The starting design is a 75-residue helical minibinder directed at bacteriophage lambda head decoration protein D from Desulfovibrio.

Target sequence: MSKVTAHSYEFGLRFSELVIHEIDTRYSREKVMLAASCGDLGFGTVLTRDADGNYTALKEADGTLGDAKAVLIQTAPNADAPQEVTVLRGYAIINKNKLLFDSSVVKKDEAVQALHDLGFAIRAIEEVEDDV

Starting design: GPTEREELLLAIYKAQMKQLYQLEDKYRRIAAEEGSKEAAAIADSLDKQIKPLVEKYTDVYEELQRKLKEIAKHQ

Two binder helices lie against the target. On helix 1, K14, M17, K18 and Y21 cover the target loop residues I23, D24, Y27, R89 and Y91. On helix 2, I50, V54, Y57, T58 and Y61 follow a largely hydrophobic surface formed by target Y91, I23, H21, I93 and A121. Alongside them, binder K51 pairs with target D117, and binder E55, D59 and E62 form salt bridges with target R123.

All structures, and every verdict on whether binding rises, falls or holds, are computed rather than measured. Each mutant is made from the reference, the best design so far, and its mutations are carried forward only if it becomes the new reference.

## Mutant 1: V54->Y and Y61->S

On helix 2, V54 rests against target I23, and Y61 against target H21 and I93. The sequence containing both mutations is predicted to bind far more loosely. No reliable binding pose emerges. Crowding at 54 or loss of the ring at 61 could be responsible.

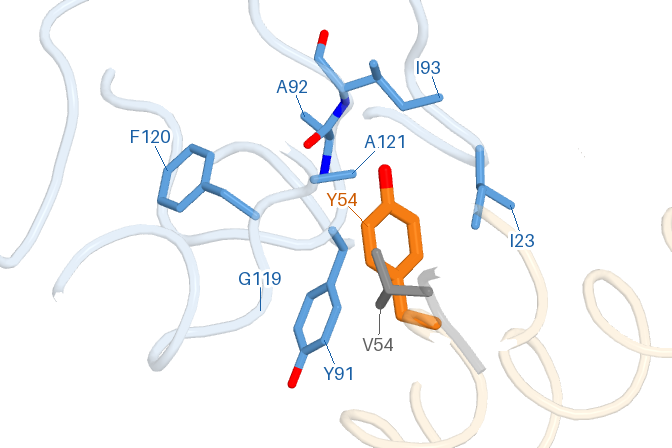
V54->Y near target I23, Y91, I93 and A121, with the old side chain gray, the new one orange and target residues blue. Dashes in these pictures mark polar contacts in a single prediction; the text goes by what most predictions agree on, which may be fewer bonds.

## Mutant 2: Y61->Q and E62->Y

Y61 covers the target strand residues H21 and I93, while E62 pairs with target R123. If the binder undergoes both mutations, its complex is expected to form much less readily. The binder cannot be placed with confidence, possibly because aromatic packing and a salt bridge are removed together.

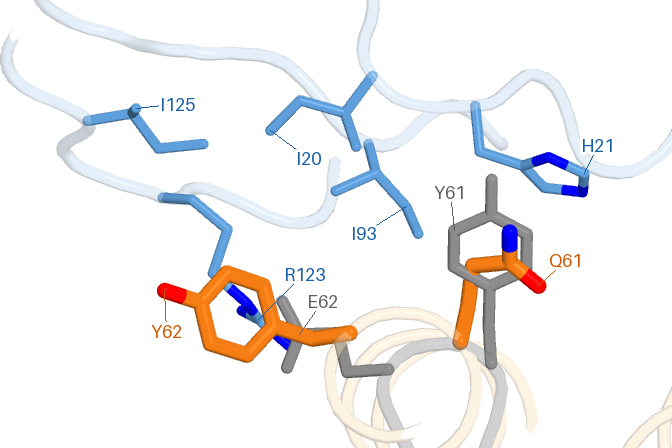
Y61->Q and E62->Y near target H21, I93 and R123.

## Mutant 3: Y57->R

Y57, on helix 2, hydrogen-bonds to target H21 and lies against both H21 and I23. The predicted affinity conferred by Y57->R trails that of the reference by a wide margin. The pose is uncertain, but a flexible, charged chain is probably a poor substitute for a ring beside target I23.

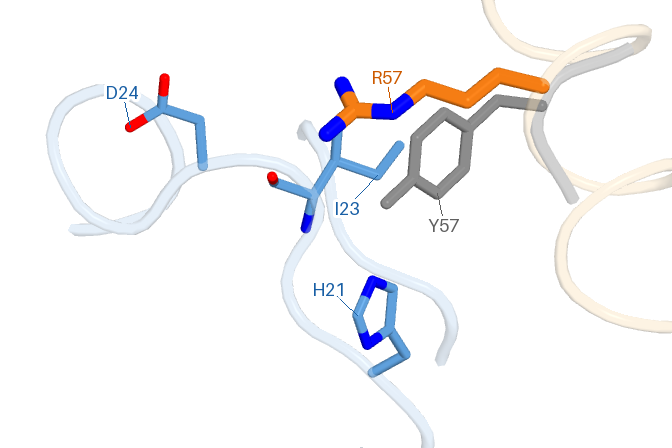
Y57->R laid onto the reference pose, with target H21, I23 and D24.

## Mutant 4: V54->L

V54, which contacts target I23, is now mutated alone. Judged against the reference, this variant's modelled hold on the target is much looser. No dependable pose is found. Since leucine is also hydrophobic, the likely problem is size or shape.

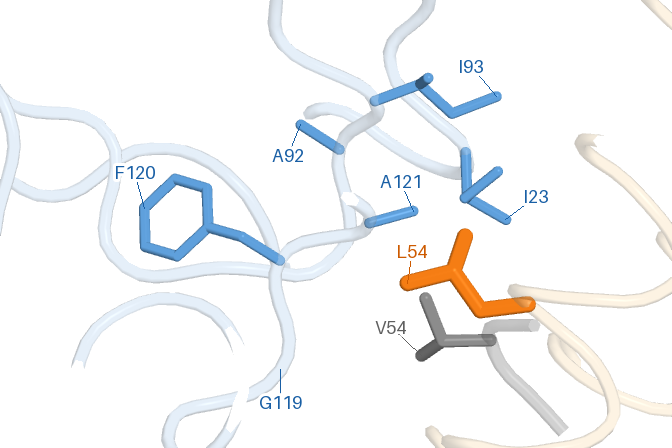
V54->L among target I23, I93, G119 and A121.

## Mutant 5: K51->H

K51, on helix 2, touches the target helix at H116 and D117 and forms a salt bridge with the latter. The sequence containing K51->H is predicted to bind about as tightly as the reference. Histidine hydrogen-bonds to the backbone of target D117 and contacts D117, L118 and G119. The salt bridge therefore seems replaceable.

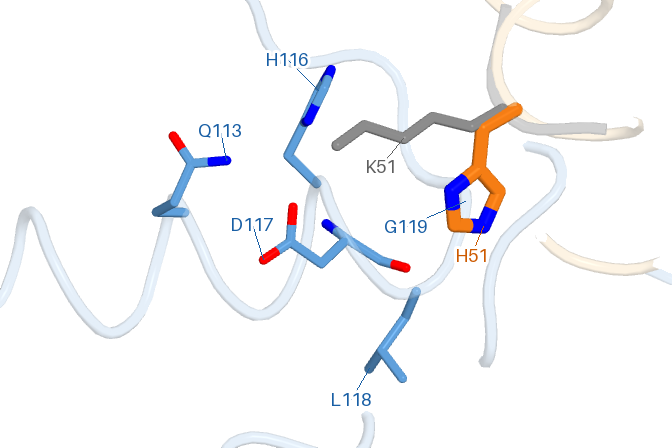
K51->H beside target H116, D117, L118 and G119.

## Mutant 6: Y57->T

Threonine replaces the ring that meets target H21 and I23. With this mutation, the complex is expected to form far less readily. Its geometry is unresolved. Threonine retains a hydroxyl but is probably too short to reproduce either the hydrogen bond or the packing.

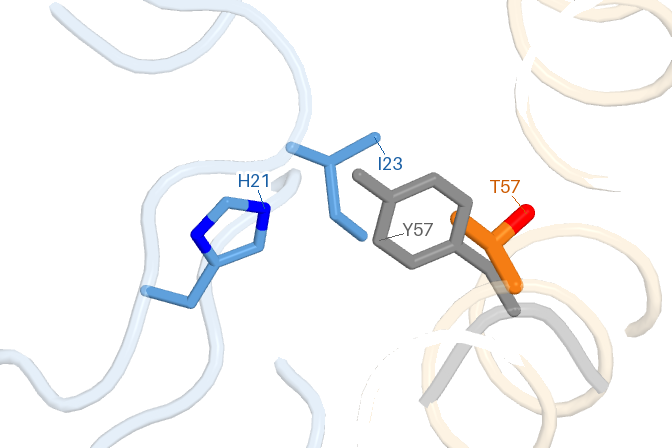
Y57->T with target H21 and I23.

## Mutant 7: K14->M

K14, on helix 1, lies against the target loop residue D24. The computed affinity conferred by K14->M trails that of the reference. Methionine only grazes target I23, which suggests that a positive side chain better suits the neighbourhood of the acidic D24.

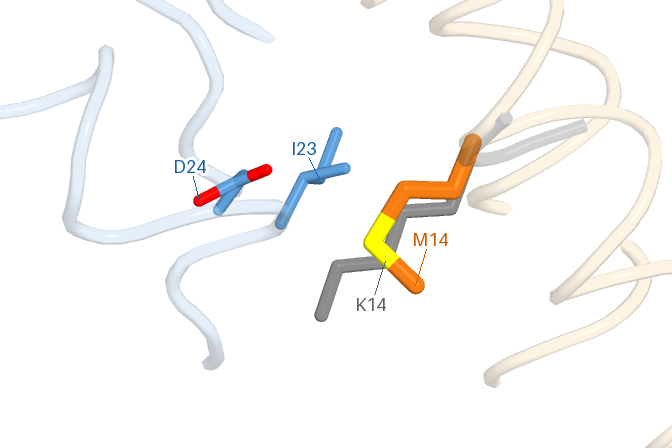
K14->M near target I23 and D24.

## Mutant 8: Y57->Q

Glutamine takes the place of the tyrosine that hydrogen-bonds to target H21. Judged against the reference, the variant's predicted hold is far looser. No trustworthy pose results. Glutamine can also form hydrogen bonds, so that ability alone appears insufficient here.

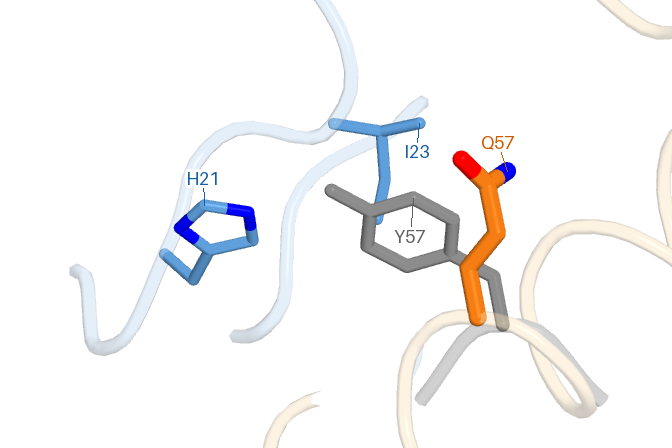
Y57->Q with target H21 and I23.

## Mutant 9: Y57->W

A larger aromatic residue replaces the tyrosine lying on target H21 and I23. The sequence containing Y57->W is predicted to bind more loosely. The pose is again uncertain, although the loss is smaller than with arginine, threonine or glutamine. A ring may preserve some packing without matching the shape and hydroxyl of tyrosine.

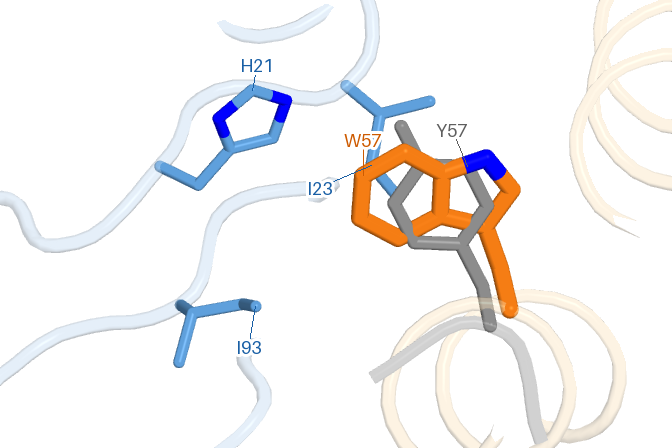
Y57->W with target H21, I23 and I93.

## Mutant 10: T58->L and Y61->T

Both helix 2 residues face target strands, T58 at I93 and A121, and Y61 at H21 and I93. If the binder undergoes both mutations, its complex is expected to form much less readily. No reliable contacts can be assigned. All three mutants lacking Y61 fare badly, which suggests that its ring matters, but each carries a second mutation.

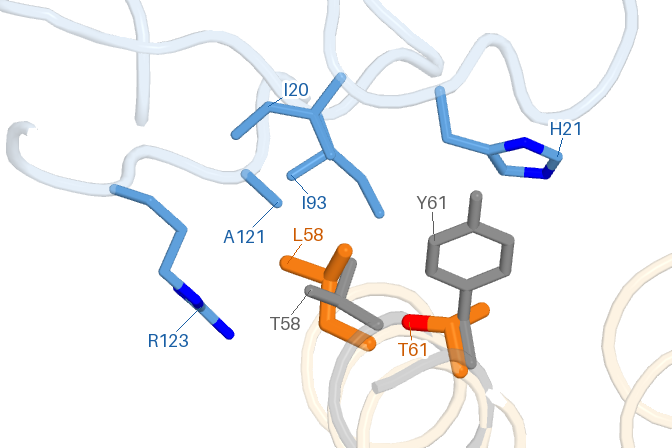
T58->L and Y61->T laid onto the reference pose, with target H21, I93 and A121.

## Mutant 11: Y21->I

Binder Y21, on helix 1, sits against target Y27, R89 and Y91. The predicted affinity conferred by Y21->I exceeds that of the reference. Isoleucine keeps contact with both target tyrosines and gives up R89. A smaller aliphatic chain may fit against the two rings more comfortably. This mutant becomes the reference.

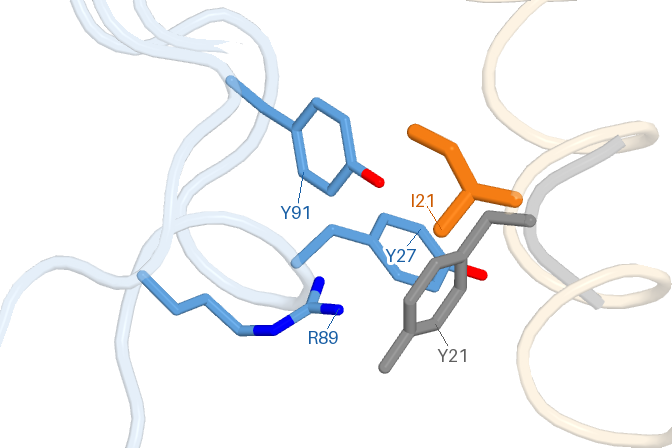
Y21->I beside target Y27, R89 and Y91.

## Mutant 12: D47->N and K51->V

On helix 2 of the new reference, D47 has no consistent target contact, while K51 touches target D117 and hydrogen-bonds to its backbone. Judged against the reference, the variant's modelled hold is much firmer. N47 now bonds to that backbone, V51 rests against D117, and binder V54 gains contacts with target G119 and A121. Removing a negative charge near target D117 may let the helix settle closer, although neither mutation is tested alone. Both join Y21->I in the reference.

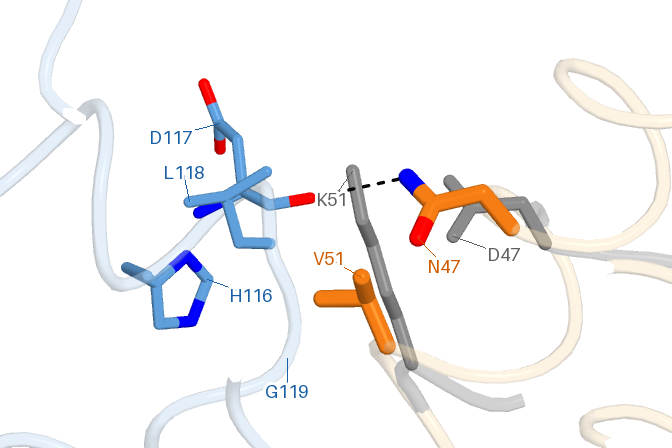
D47->N and K51->V near target H116, D117, L118 and G119.

## Mutant 13: N47->E and E55->V

N47 hydrogen-bonds to the backbone of target D117, and E55 to target H116. The sequence containing both mutations is predicted to bind far more loosely. E47 merely brushes target D117 and L118, V55 makes no lasting contact, and binder V54 loses target A121. The two missing hydrogen bonds, and the charge restored near D117, probably outweigh a new salt bridge from binder K18 to target D24.

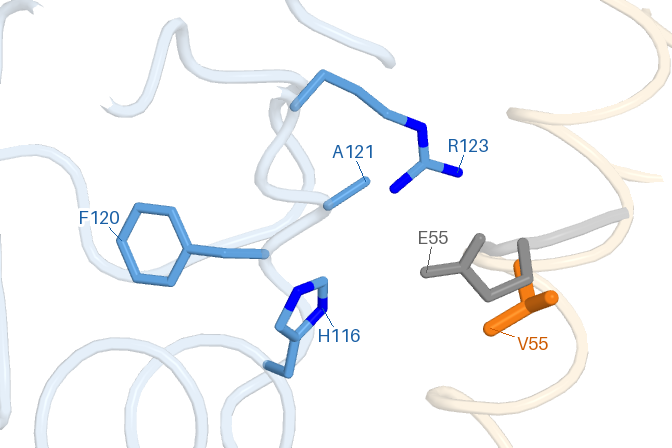
E55->V near target H116, F120, A121 and R123.

## Mutant 14: V51->A and E62->R

V51 touches target D117, and E62 pairs with target R123. With both mutations, the complex is expected to form less readily. A51 scarcely reaches the target, and R62 puts a positive charge against R123. Helix 1 contacts also shift, with binder E24 replacing binder D25 as the salt-bridge partner of target R89. Repulsion and reduced packing could both contribute.

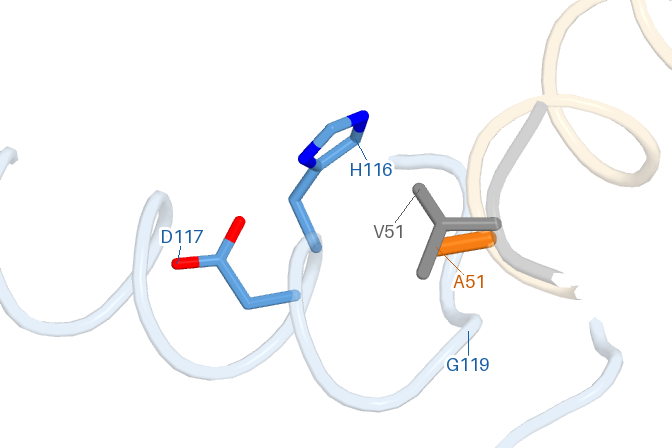
V51->A near target H116, D117 and G119.

## Mutant 15: K14->R and D25->E

On helix 1 of the current reference, K14 bonds to the backbone of target I23 and pairs with target D24, while D25 pairs with target R89. The computed affinity conferred by these mutations roughly equals that of the reference. R14 keeps both polar interactions, and E25 trades its salt bridge for contact with target Y27. Conserving both charges may explain the tolerance.

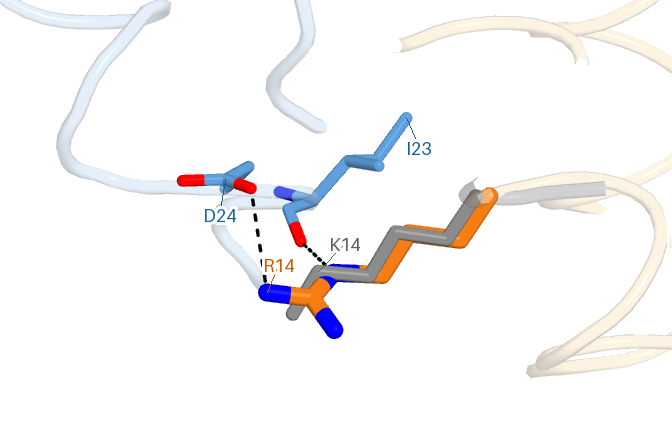
K14->R beside target I23 and D24.

## Mutant 16: E62->Q

A neutral amide replaces the carboxylate that pairs with target R123. Judged against the reference, this variant's predicted hold is looser. Q62 still touches R123 and hydrogen-bonds to it, while several contacts shift elsewhere. Because the two side chains are similar in size, the lost negative charge is the likely cause.

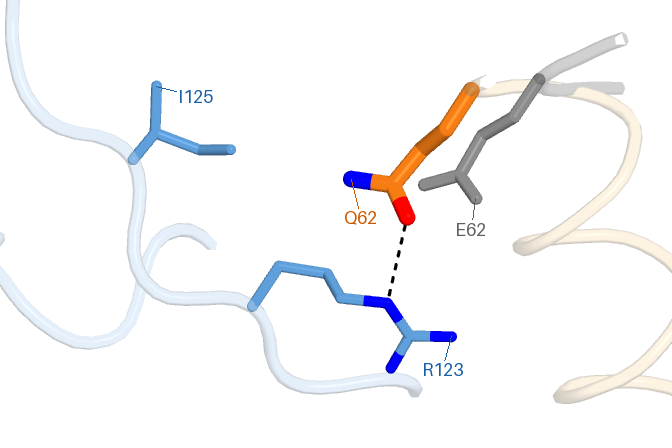
E62->Q near target R123 and I125.

## Mutant 17: D59->G

D59, on helix 2, also forms a salt bridge with target R123. The sequence containing D59->G is predicted to bind with essentially unchanged tightness. Glycine makes no persistent target contact. This bridge appears dispensable, perhaps because binder E62 remains available to the same arginine.

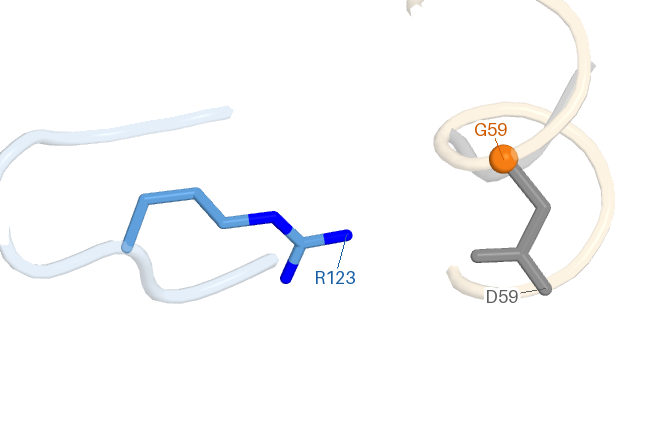
D59->G near target R123.

## Mutant 18: I21->M

Binder I21 lies against target Y27 and Y91. If the binder undergoes I21->M, its complex is expected to form more readily. Methionine touches the same rings, and its flexibility may improve the fit. Nearby, binder K18 pairs with target D24, and binder E24 engages target R89 and Y91. Binder K18 and Q22 lose target Y27, and binder D25 loses target R89, so the contacts point to no single cause. The mutation is kept.

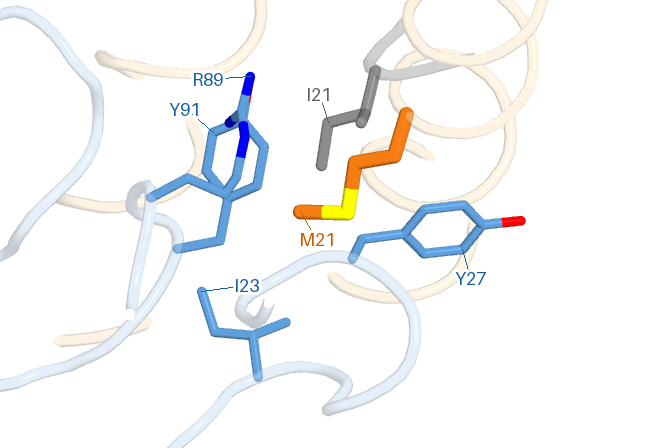
I21->M among target I23, Y27, R89 and Y91.

## Final design and target preferences

Mutant 18 is the best design overall. It differs from the start by Y21->M, D47->N and K51->V and is predicted to bind far more tightly, with a confidently modelled interface.

Final design: GPTEREELLLAIYKAQMKQLMQLEDKYRRIAAEEGSKEAAAIADSLNKQIVPLVEKYTDVYEELQRKLKEIAKHQ

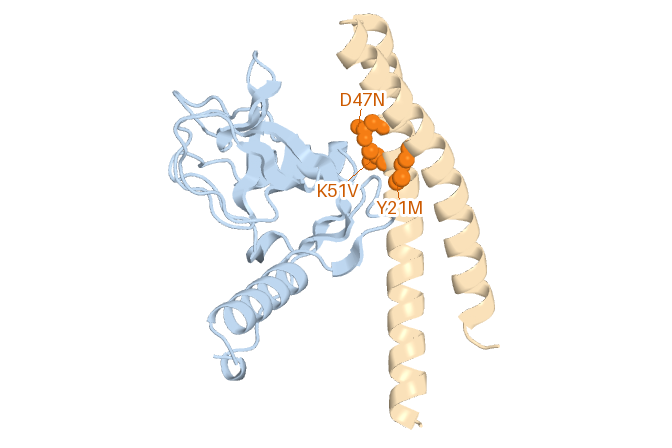
The final complex, with the target pale blue, the binder pale orange and the side chains that differ from the start as orange spheres.

The predictions favor a helix 2 core of V54, Y57, T58 and Y61 over target H21, I23, Y91, I93 and A121. The clearest preferences are for compact valine over leucine at 54 and for tyrosine at 57, where even tryptophan falls short. Support for T58 and Y61 comes only from their contacts and from double mutants. On helix 1, position 21 favors an aliphatic chain against target Y27 and Y91, with methionine ahead of isoleucine.

Around this core, the predictions favor a positive residue at 14 near target D24 and a negative one at 62 facing target R123, whereas the charge at 59 is optional. They also favor N47 together with V51, the asparagine bonding to target Y91 and the L118 backbone in the final model, and probably E55 for its hydrogen bond to target H116. The changes to avoid are added bulk at 54, replacement of the tyrosines at 57 and 61, loss of the charges at 14 and 62 and, less certainly, an acidic residue at 47.